Interviewer: The target is a TrbM/KikA/MpfK family conjugal transfer protein from Pseudomonas.

Target sequence: MKFNRVIAGAMLAGLFALPMPSWADDPCEVTLCMWGAFNGVRPSECSSSYKKYFSIIKKKRGKIRWDQTADAREQYLSKCPTAEKDPINKIQSKFGKALG

Starting binder: DDEEIEEMIAILKQAIKIVESLIKEVKKKGDDEKHKKIIEALKGLKVFLRFDLKLNKAMKKAGKKEKKKLKRLAKLAEKLIGEQIEKLAKMMS

Predicted structure:
């Protein structure tokens, strides 16, 4: 038996289920998703938001400046007017100086 | 529409009150590690509920373009609320 019908169907369904690419540019979506990650809930809809958050990196002379990186990440999340400060602080405590 | 938004606001306000009551009841039962983890998960859920409440309140004032974005964010918040409730159900079973 070839893998062809069952595996091909799953591959096609996966391709059609690909998320639209631009929603991860919203600070509110990223904050909501990162709060989910803090709580151990990680729906697939949040994958692009995780990528956006962790892509915020400040470098100097090729080295990551972790304090500046954490500050930039906090500033980005704080652009969301519906986000609360204490959840943002908790997100930053866990993820602000991490790569993933 | 606006009627659905108002209904959701009322539901979210009541859900927050219920979560606050659950936190109090769990605190009464003890302060061991399991009770502390349940309280933290309930506090996390309350943040999600307040986030969704603020999104729905913003939808009432929003124009058509912004309302569409806020609805998408609210749907994401509601999915996360559902997953957190499922997590709590497992922790409390």
């Amino acid at each position: 038996m070839k893998f062809n019908r069952v595996i091909a169907g799953a591959m096609l369904a996966g391709l059609f289920a690909l998320p639209m690419p631009s929603w991860a540019d919203d600070p509110c979506e990223v904050t909501l998703c990162m709060w989910g990650a803090f709580n151990g809930v990680r729906p697939s809809e949040c994958s692009s938001s995780y990528k956006k958050y962790f892509s915020i990196i400040k470098k100097k002379r090729g080295k990551i400046r972790w304090d500046q990186t954490a500050d930039a990440r906090e500033q980005y999340l704080s652009k969301c007017p519906t986000a609360e400060k204490d959840p943002i602080n908790k997100i930053q405590s866990k993820f602000g100086k991490a790569l993933g | 529409d606006d009627e659905e938004i108002e209904e959701m606001i009322a539901i979210l306000k009541q859900a927050i009150k219920i979560v606050e009551s659950l936190i109090k009841e769990v605190k009464k039962k003890g302060d061991d590690e399991k009770h502390k983890k349940i309280i933290e998960a309930l506090k996390g859920l309350k943040v999600f509920l307040r986030f969704d409440l603020k999104l729905n309140k913003a939808m009432k004032k929003a124009g058509k373009k912004e309302k569409k974005k806020l609805k998408r964010l609210a749907k994401l918040a509601e999915k996360l609320i559902g997953e957190q409730i499922e997590k709590l159900a497992k922790m409390m079973s």

All structures and binding effects here are computed, not measured.

The binder's Leu73, in helix 3, has no assignable contacts because the starting design lacks a reliable pose. With Leu73→Tyr alone, would binding stay the same?

Designer: No, it is predicted to decrease. This mutant also docks uncertainly, so contacts cannot explain why.

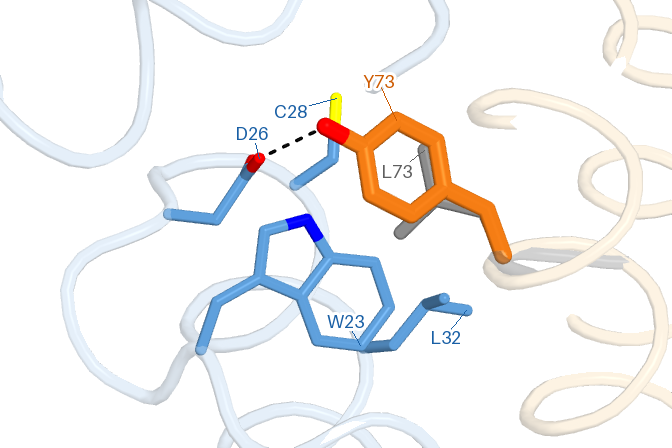
Leu73→Tyr is shown with target Trp23, Asp26, Cys28 and Leu32 (old side chain gray, new orange, target blue). Dashes in these pictures mark polar contacts in a single prediction; the text counts only contacts that most of the models share.

Interviewer: Is Lys54→Arg in helix 2 with Gln84→Asp in helix 3 better, worse or the same?

Designer: Worse, by prediction. Neither design has a dependable pose, and the two effects cannot be separated.

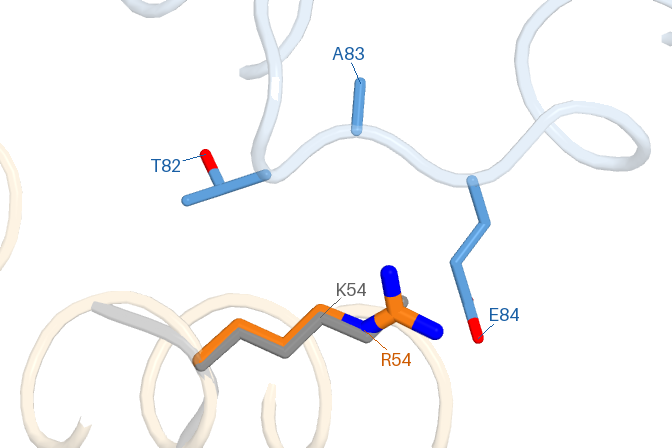
Lys54→Arg is shown with target Thr82, Ala83 and Glu84.

Interviewer: What happens to affinity with Lys79→Ile in helix 3?

Designer: Predicted affinity holds about steady. Isoleucine rests against target Pro43 and Glu45, but the starting design remains the baseline.

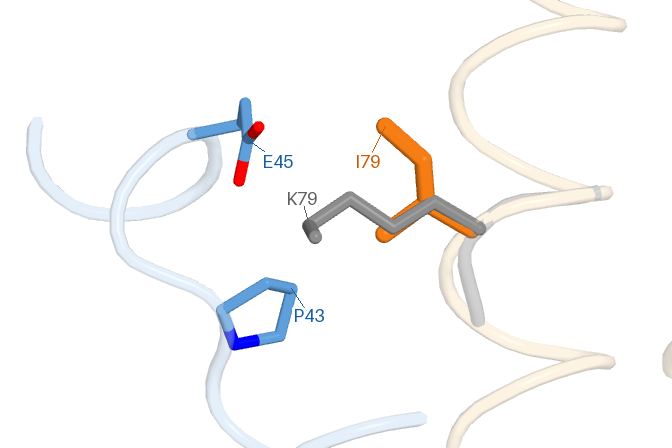
Lys79→Ile is shown with target Pro43 and Glu45.

Interviewer: If Lys69→Arg in helix 3 were the only difference, would binding stay the same?

Designer: No, it is predicted to increase, making this the baseline. Arg69 forms a salt bridge with target Asp26; its broad, charged tip may help settle the binder in place.

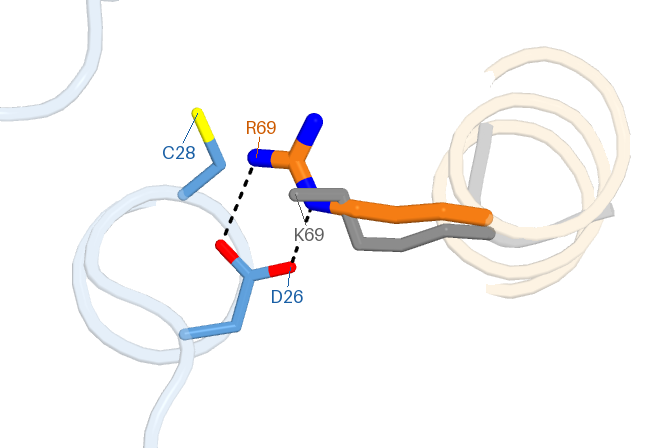
Lys69→Arg is shown with target Asp26 and Cys28.

Interviewer: Binder Leu73 now lies against target Asp26, Cys28 and Glu29. How does Leu73→Glu compare?

Designer: It is predicted to be worse, and the pose becomes uncertain. A negative charge probably suits those two acidic neighbours poorly.

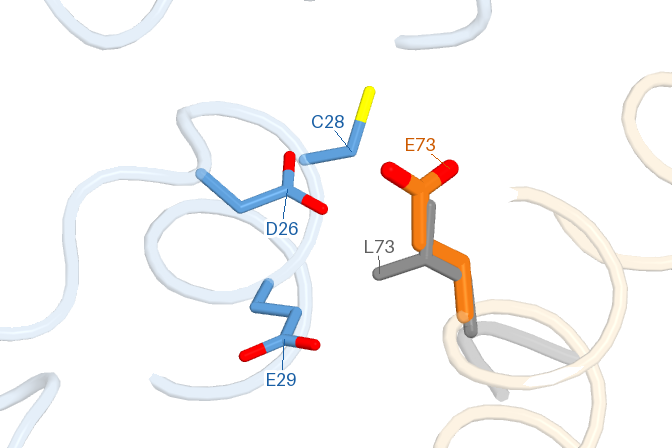
Leu73→Glu is shown with target Asp26, Cys28 and Glu29.

Interviewer: Binder Phe51, in helix 2, touches target Cys28, Thr31, Leu32, Cys80, Thr82 and Ala83. What happens with Phe51→Val plus Leu73→Met?

Designer: Predicted affinity falls sharply, with no reliable docking. Valine probably cannot fill the ring's space, though methionine may contribute to the loss.

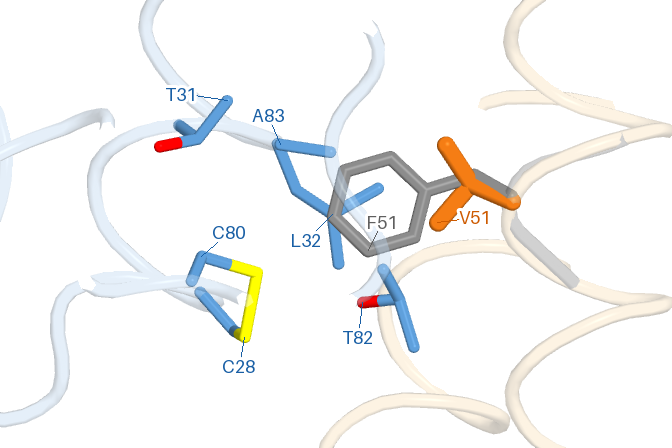
Phe51→Val is shown with target Cys28, Thr31, Leu32, Cys80, Thr82 and Ala83.

Interviewer: Would binding be unchanged with just Leu73→Phe, beside target Asp26, Cys28 and Glu29?

Designer: No, it is expected to decrease greatly. No trustworthy pose emerges; the ring may be too bulky here.

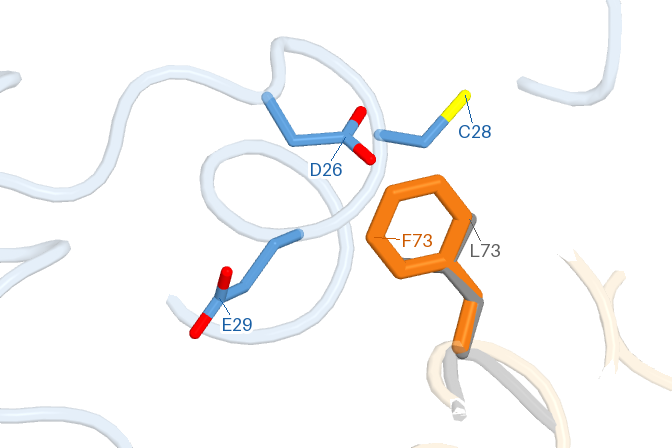
Leu73→Phe is shown with target Asp26, Cys28 and Glu29.

Interviewer: Gln14→Arg and Leu22→Ser change helix 1 residues with no lasting target contact. Better, worse or the same?

Designer: Far better in the prediction, so both join the baseline. Neither new residue engages the target steadily, leaving the gain unexplained by contacts and attributable only to the pair.

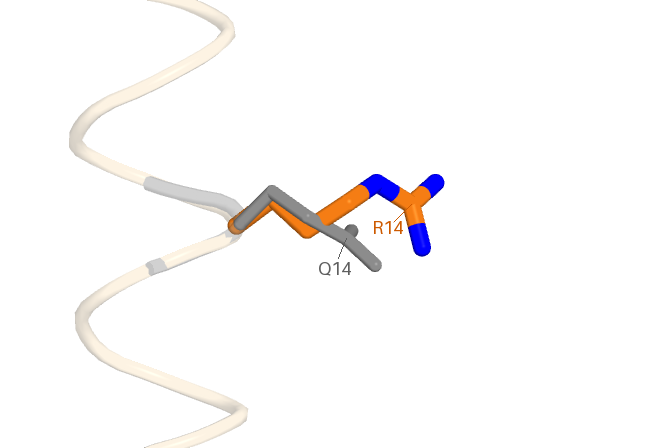
Gln14→Arg is shown with no target residue nearby.

Interviewer: Binder Glu83, in helix 3, touches target Val41 and Pro43. What does Glu83→Met do to affinity?

Designer: Predicted affinity rises, and the mutation is kept. Methionine touches the same pair, while binder Leu76 loses contact with target Glu29. A nonpolar side chain probably suits this hydrophobic patch better than a charge does.

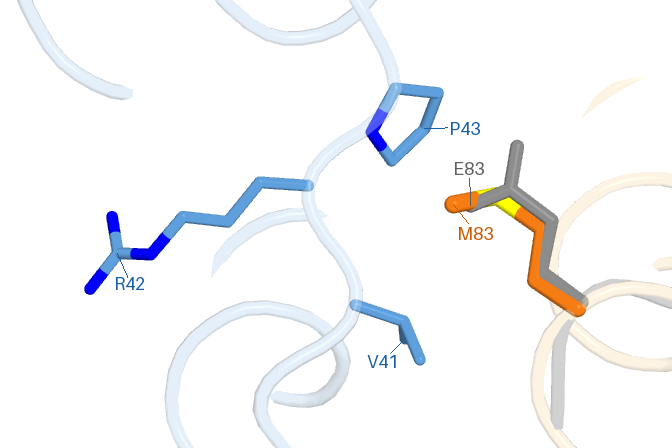
Glu83→Met is shown with target Val41, Arg42 and Pro43.

Interviewer: In helix 3, Leu80 touches target Leu32 and Pro43, and Lys87 hydrogen-bonds to target Asn39's backbone. Would binding stay the same with Leu80→Ile and Lys87→Ala?

Designer: No, a large decrease is predicted. Isoleucine keeps both partners, but alanine loses the hydrogen bond. Binder Gln84 also loses its bond to target Asn39, and binder Phe48 and Phe51 lose target Val41 and Thr31, respectively, although binder Leu76 gains target Cys46. Releasing Asn39 may be costly, but neither mutation is isolated.

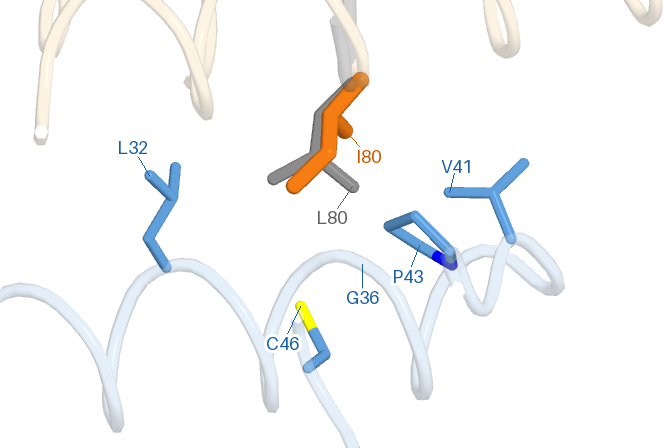
Leu80→Ile is shown with target Leu32, Gly36, Val41, Pro43 and Cys46.

Interviewer: Binder Lys54 touches target Thr82 and forms a salt bridge with Glu84; Leu76, in helix 3, touches target Leu32. How does Lys54→Asn with Leu76→Ile compare?

Designer: Predicted binding is worse. Asn54 keeps Thr82 without the salt bridge, and Ile76 switches to target Glu29. Binder Phe51 and Lys79 lose packing against target Cys28 and Glu45, respectively. Either the missing charge or the altered packing could be responsible.

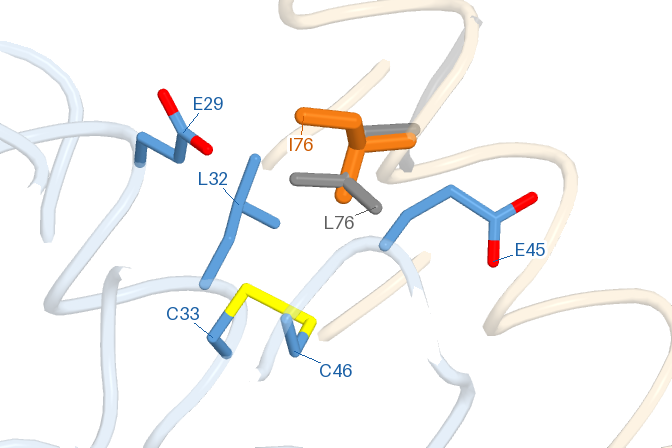
Leu76→Ile is shown with target Glu29, Leu32, Cys33, Glu45 and Cys46.

Interviewer: Val47, in helix 2, touches target Trp35 and Pro87. Binder Lys79 lies along target Pro43 and Glu45, pairing with the latter's charge. What happens with Val47→Met and Lys79→Ile?

Designer: Computed affinity falls. Met47 keeps both partners and binder Lys54 adds packing against target Glu84, but Ile79 retains only Pro43. The lost salt bridge may matter, yet Lys79→Ile alone is roughly neutral in the starting design, so methionine's bulk is also suspect.

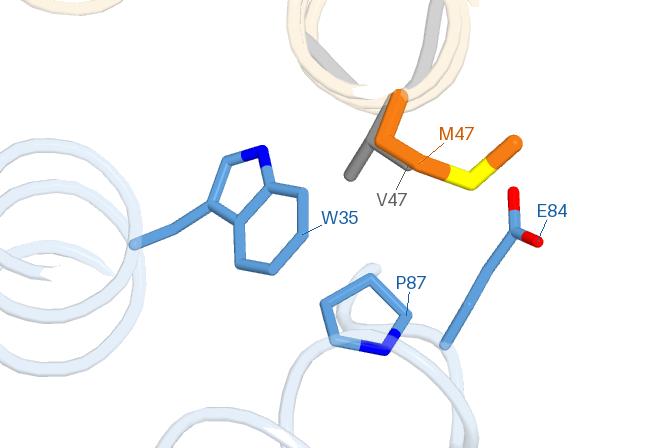
Val47→Met is shown with target Trp35, Glu84 and Pro87.

Interviewer: Glu33, in helix 2, has no persistent target contact. With only Glu33→Asp, would binding stay the same?

Designer: Yes, about the same is predicted, and the baseline stands. Aspartate keeps the charge and likewise finds no steady partner.

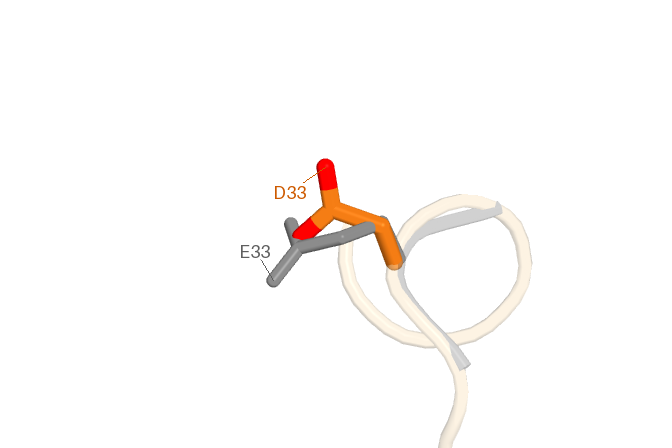
Glu33→Asp is shown with no target residue nearby.

Interviewer: Binder Gln84 touches and hydrogen-bonds to target Asn39. Is Gln84→Thr, with Val47→Trp beside target Trp35 and Pro87, better, worse or the same?

Designer: Far worse, by prediction. Thr84 loses Asn39 and only grazes target Val41, while Trp47 adds target Thr31 and Glu84. Binder Phe48 shifts from target Val41 to Leu32, and binder Arg50 and Phe51 lose packing against target Glu84 and Thr31. Tryptophan may crowd its neighbours, and threonine may be too short to reach.

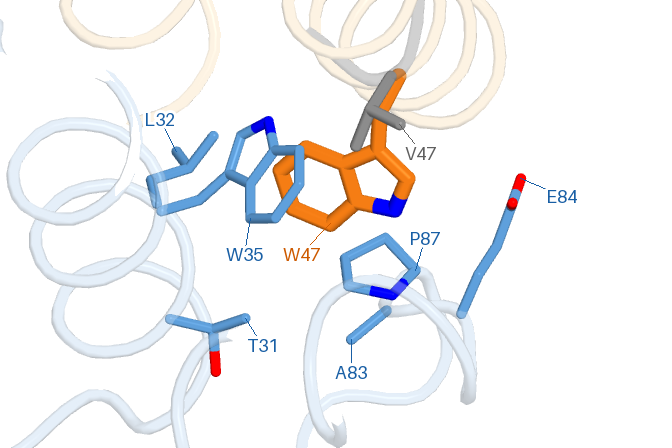
Val47→Trp is shown with target Thr31, Leu32, Trp35, Ala83, Glu84 and Pro87.

Interviewer: Binder Val47 still touches target Trp35 and Pro87, and binder Leu73 touches target Cys28 and Glu29. What happens with Val47→Leu and Leu73→Ile?

Designer: Predicted affinity falls steeply. Leu47 keeps its partners, but Ile73 merely brushes target Asp26, Cys28 and Leu32. Despite some new contacts elsewhere, binder Gln84 loses packing against target Asn39. Both mutations preserve hydrophobicity, suggesting that shape matters at one or both sites.

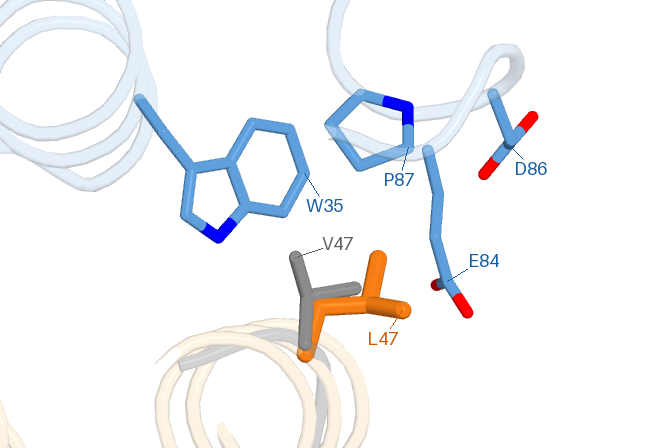
Val47→Leu is shown with target Trp35, Glu84, Asp86 and Pro87.

Interviewer: Ile18 in helix 1 and Lys64 in helix 3 lack steady target contacts. Would binding be unchanged with Ile18→Thr and Lys64→Pro?

Designer: No, it is predicted to increase, and both are kept. Neither gains a lasting target contact, so the effect may be indirect.

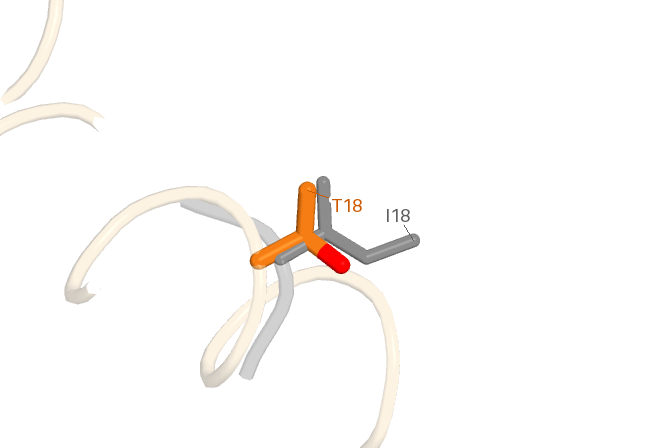
Ile18→Thr is shown with no target residue nearby.

Interviewer: Which design is best overall?

Designer: The one carrying Gln14→Arg, Ile18→Thr, Leu22→Ser, Lys64→Pro, Lys69→Arg and Glu83→Met. It is predicted to bind far better than the start, with a confidently modelled interface.

Final sequence: DDEEIEEMIAILKRAIKTVESSIKEVKKKGDDEKHKKIIEALKGLKVFLRFDLKLNKAMKKAGPKEKKRLKRLAKLAEKLIGMQIEKLAKMMS

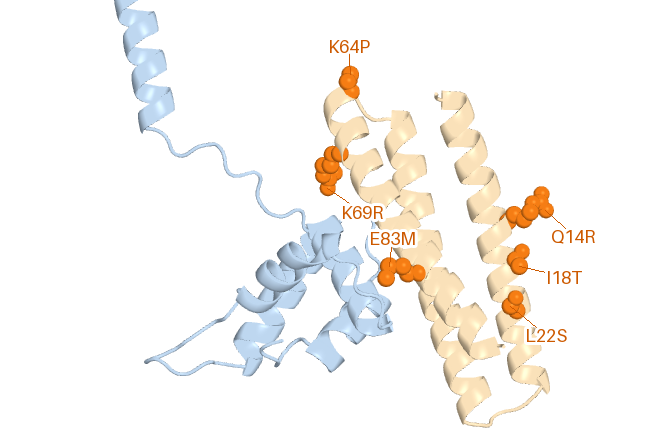
The final complex shows the target in pale blue, the binder in pale orange and the changed side chains as orange spheres.

Interviewer: What does this target want from a binder?

Designer: The predictions favor a closely fitted hydrophobic face on helices 2 and 3. Binder Phe51 covers the patch around target Cys28, Leu32 and Cys80. Binder Val47 and Phe48 meet target Trp35, which also hydrogen-bonds to binder Gly44's backbone. Binder Leu73 lies against target Cys28, binder Leu76, Ala77 and Leu80 against target Leu32, and binder Met83 against target Val41 and Pro43.

Around that face, they favor positive charges opposite the target's acids: Arg69 and Arg72 for target Asp26, Arg72 for Glu29, Lys79 for Glu45, and Arg50 and Lys54 for Glu84. The binder's long, polar Gln84 and Lys87 supply hydrogen bonds to target Asn39.

They disfavor aromatic or acidic replacements for binder Leu73. Less certainly, since the mutations come in pairs, they disfavor enlarging Val47, shrinking Phe51, swapping interface leucines for isoleucine, or replacing Lys54, Gln84 or Lys87.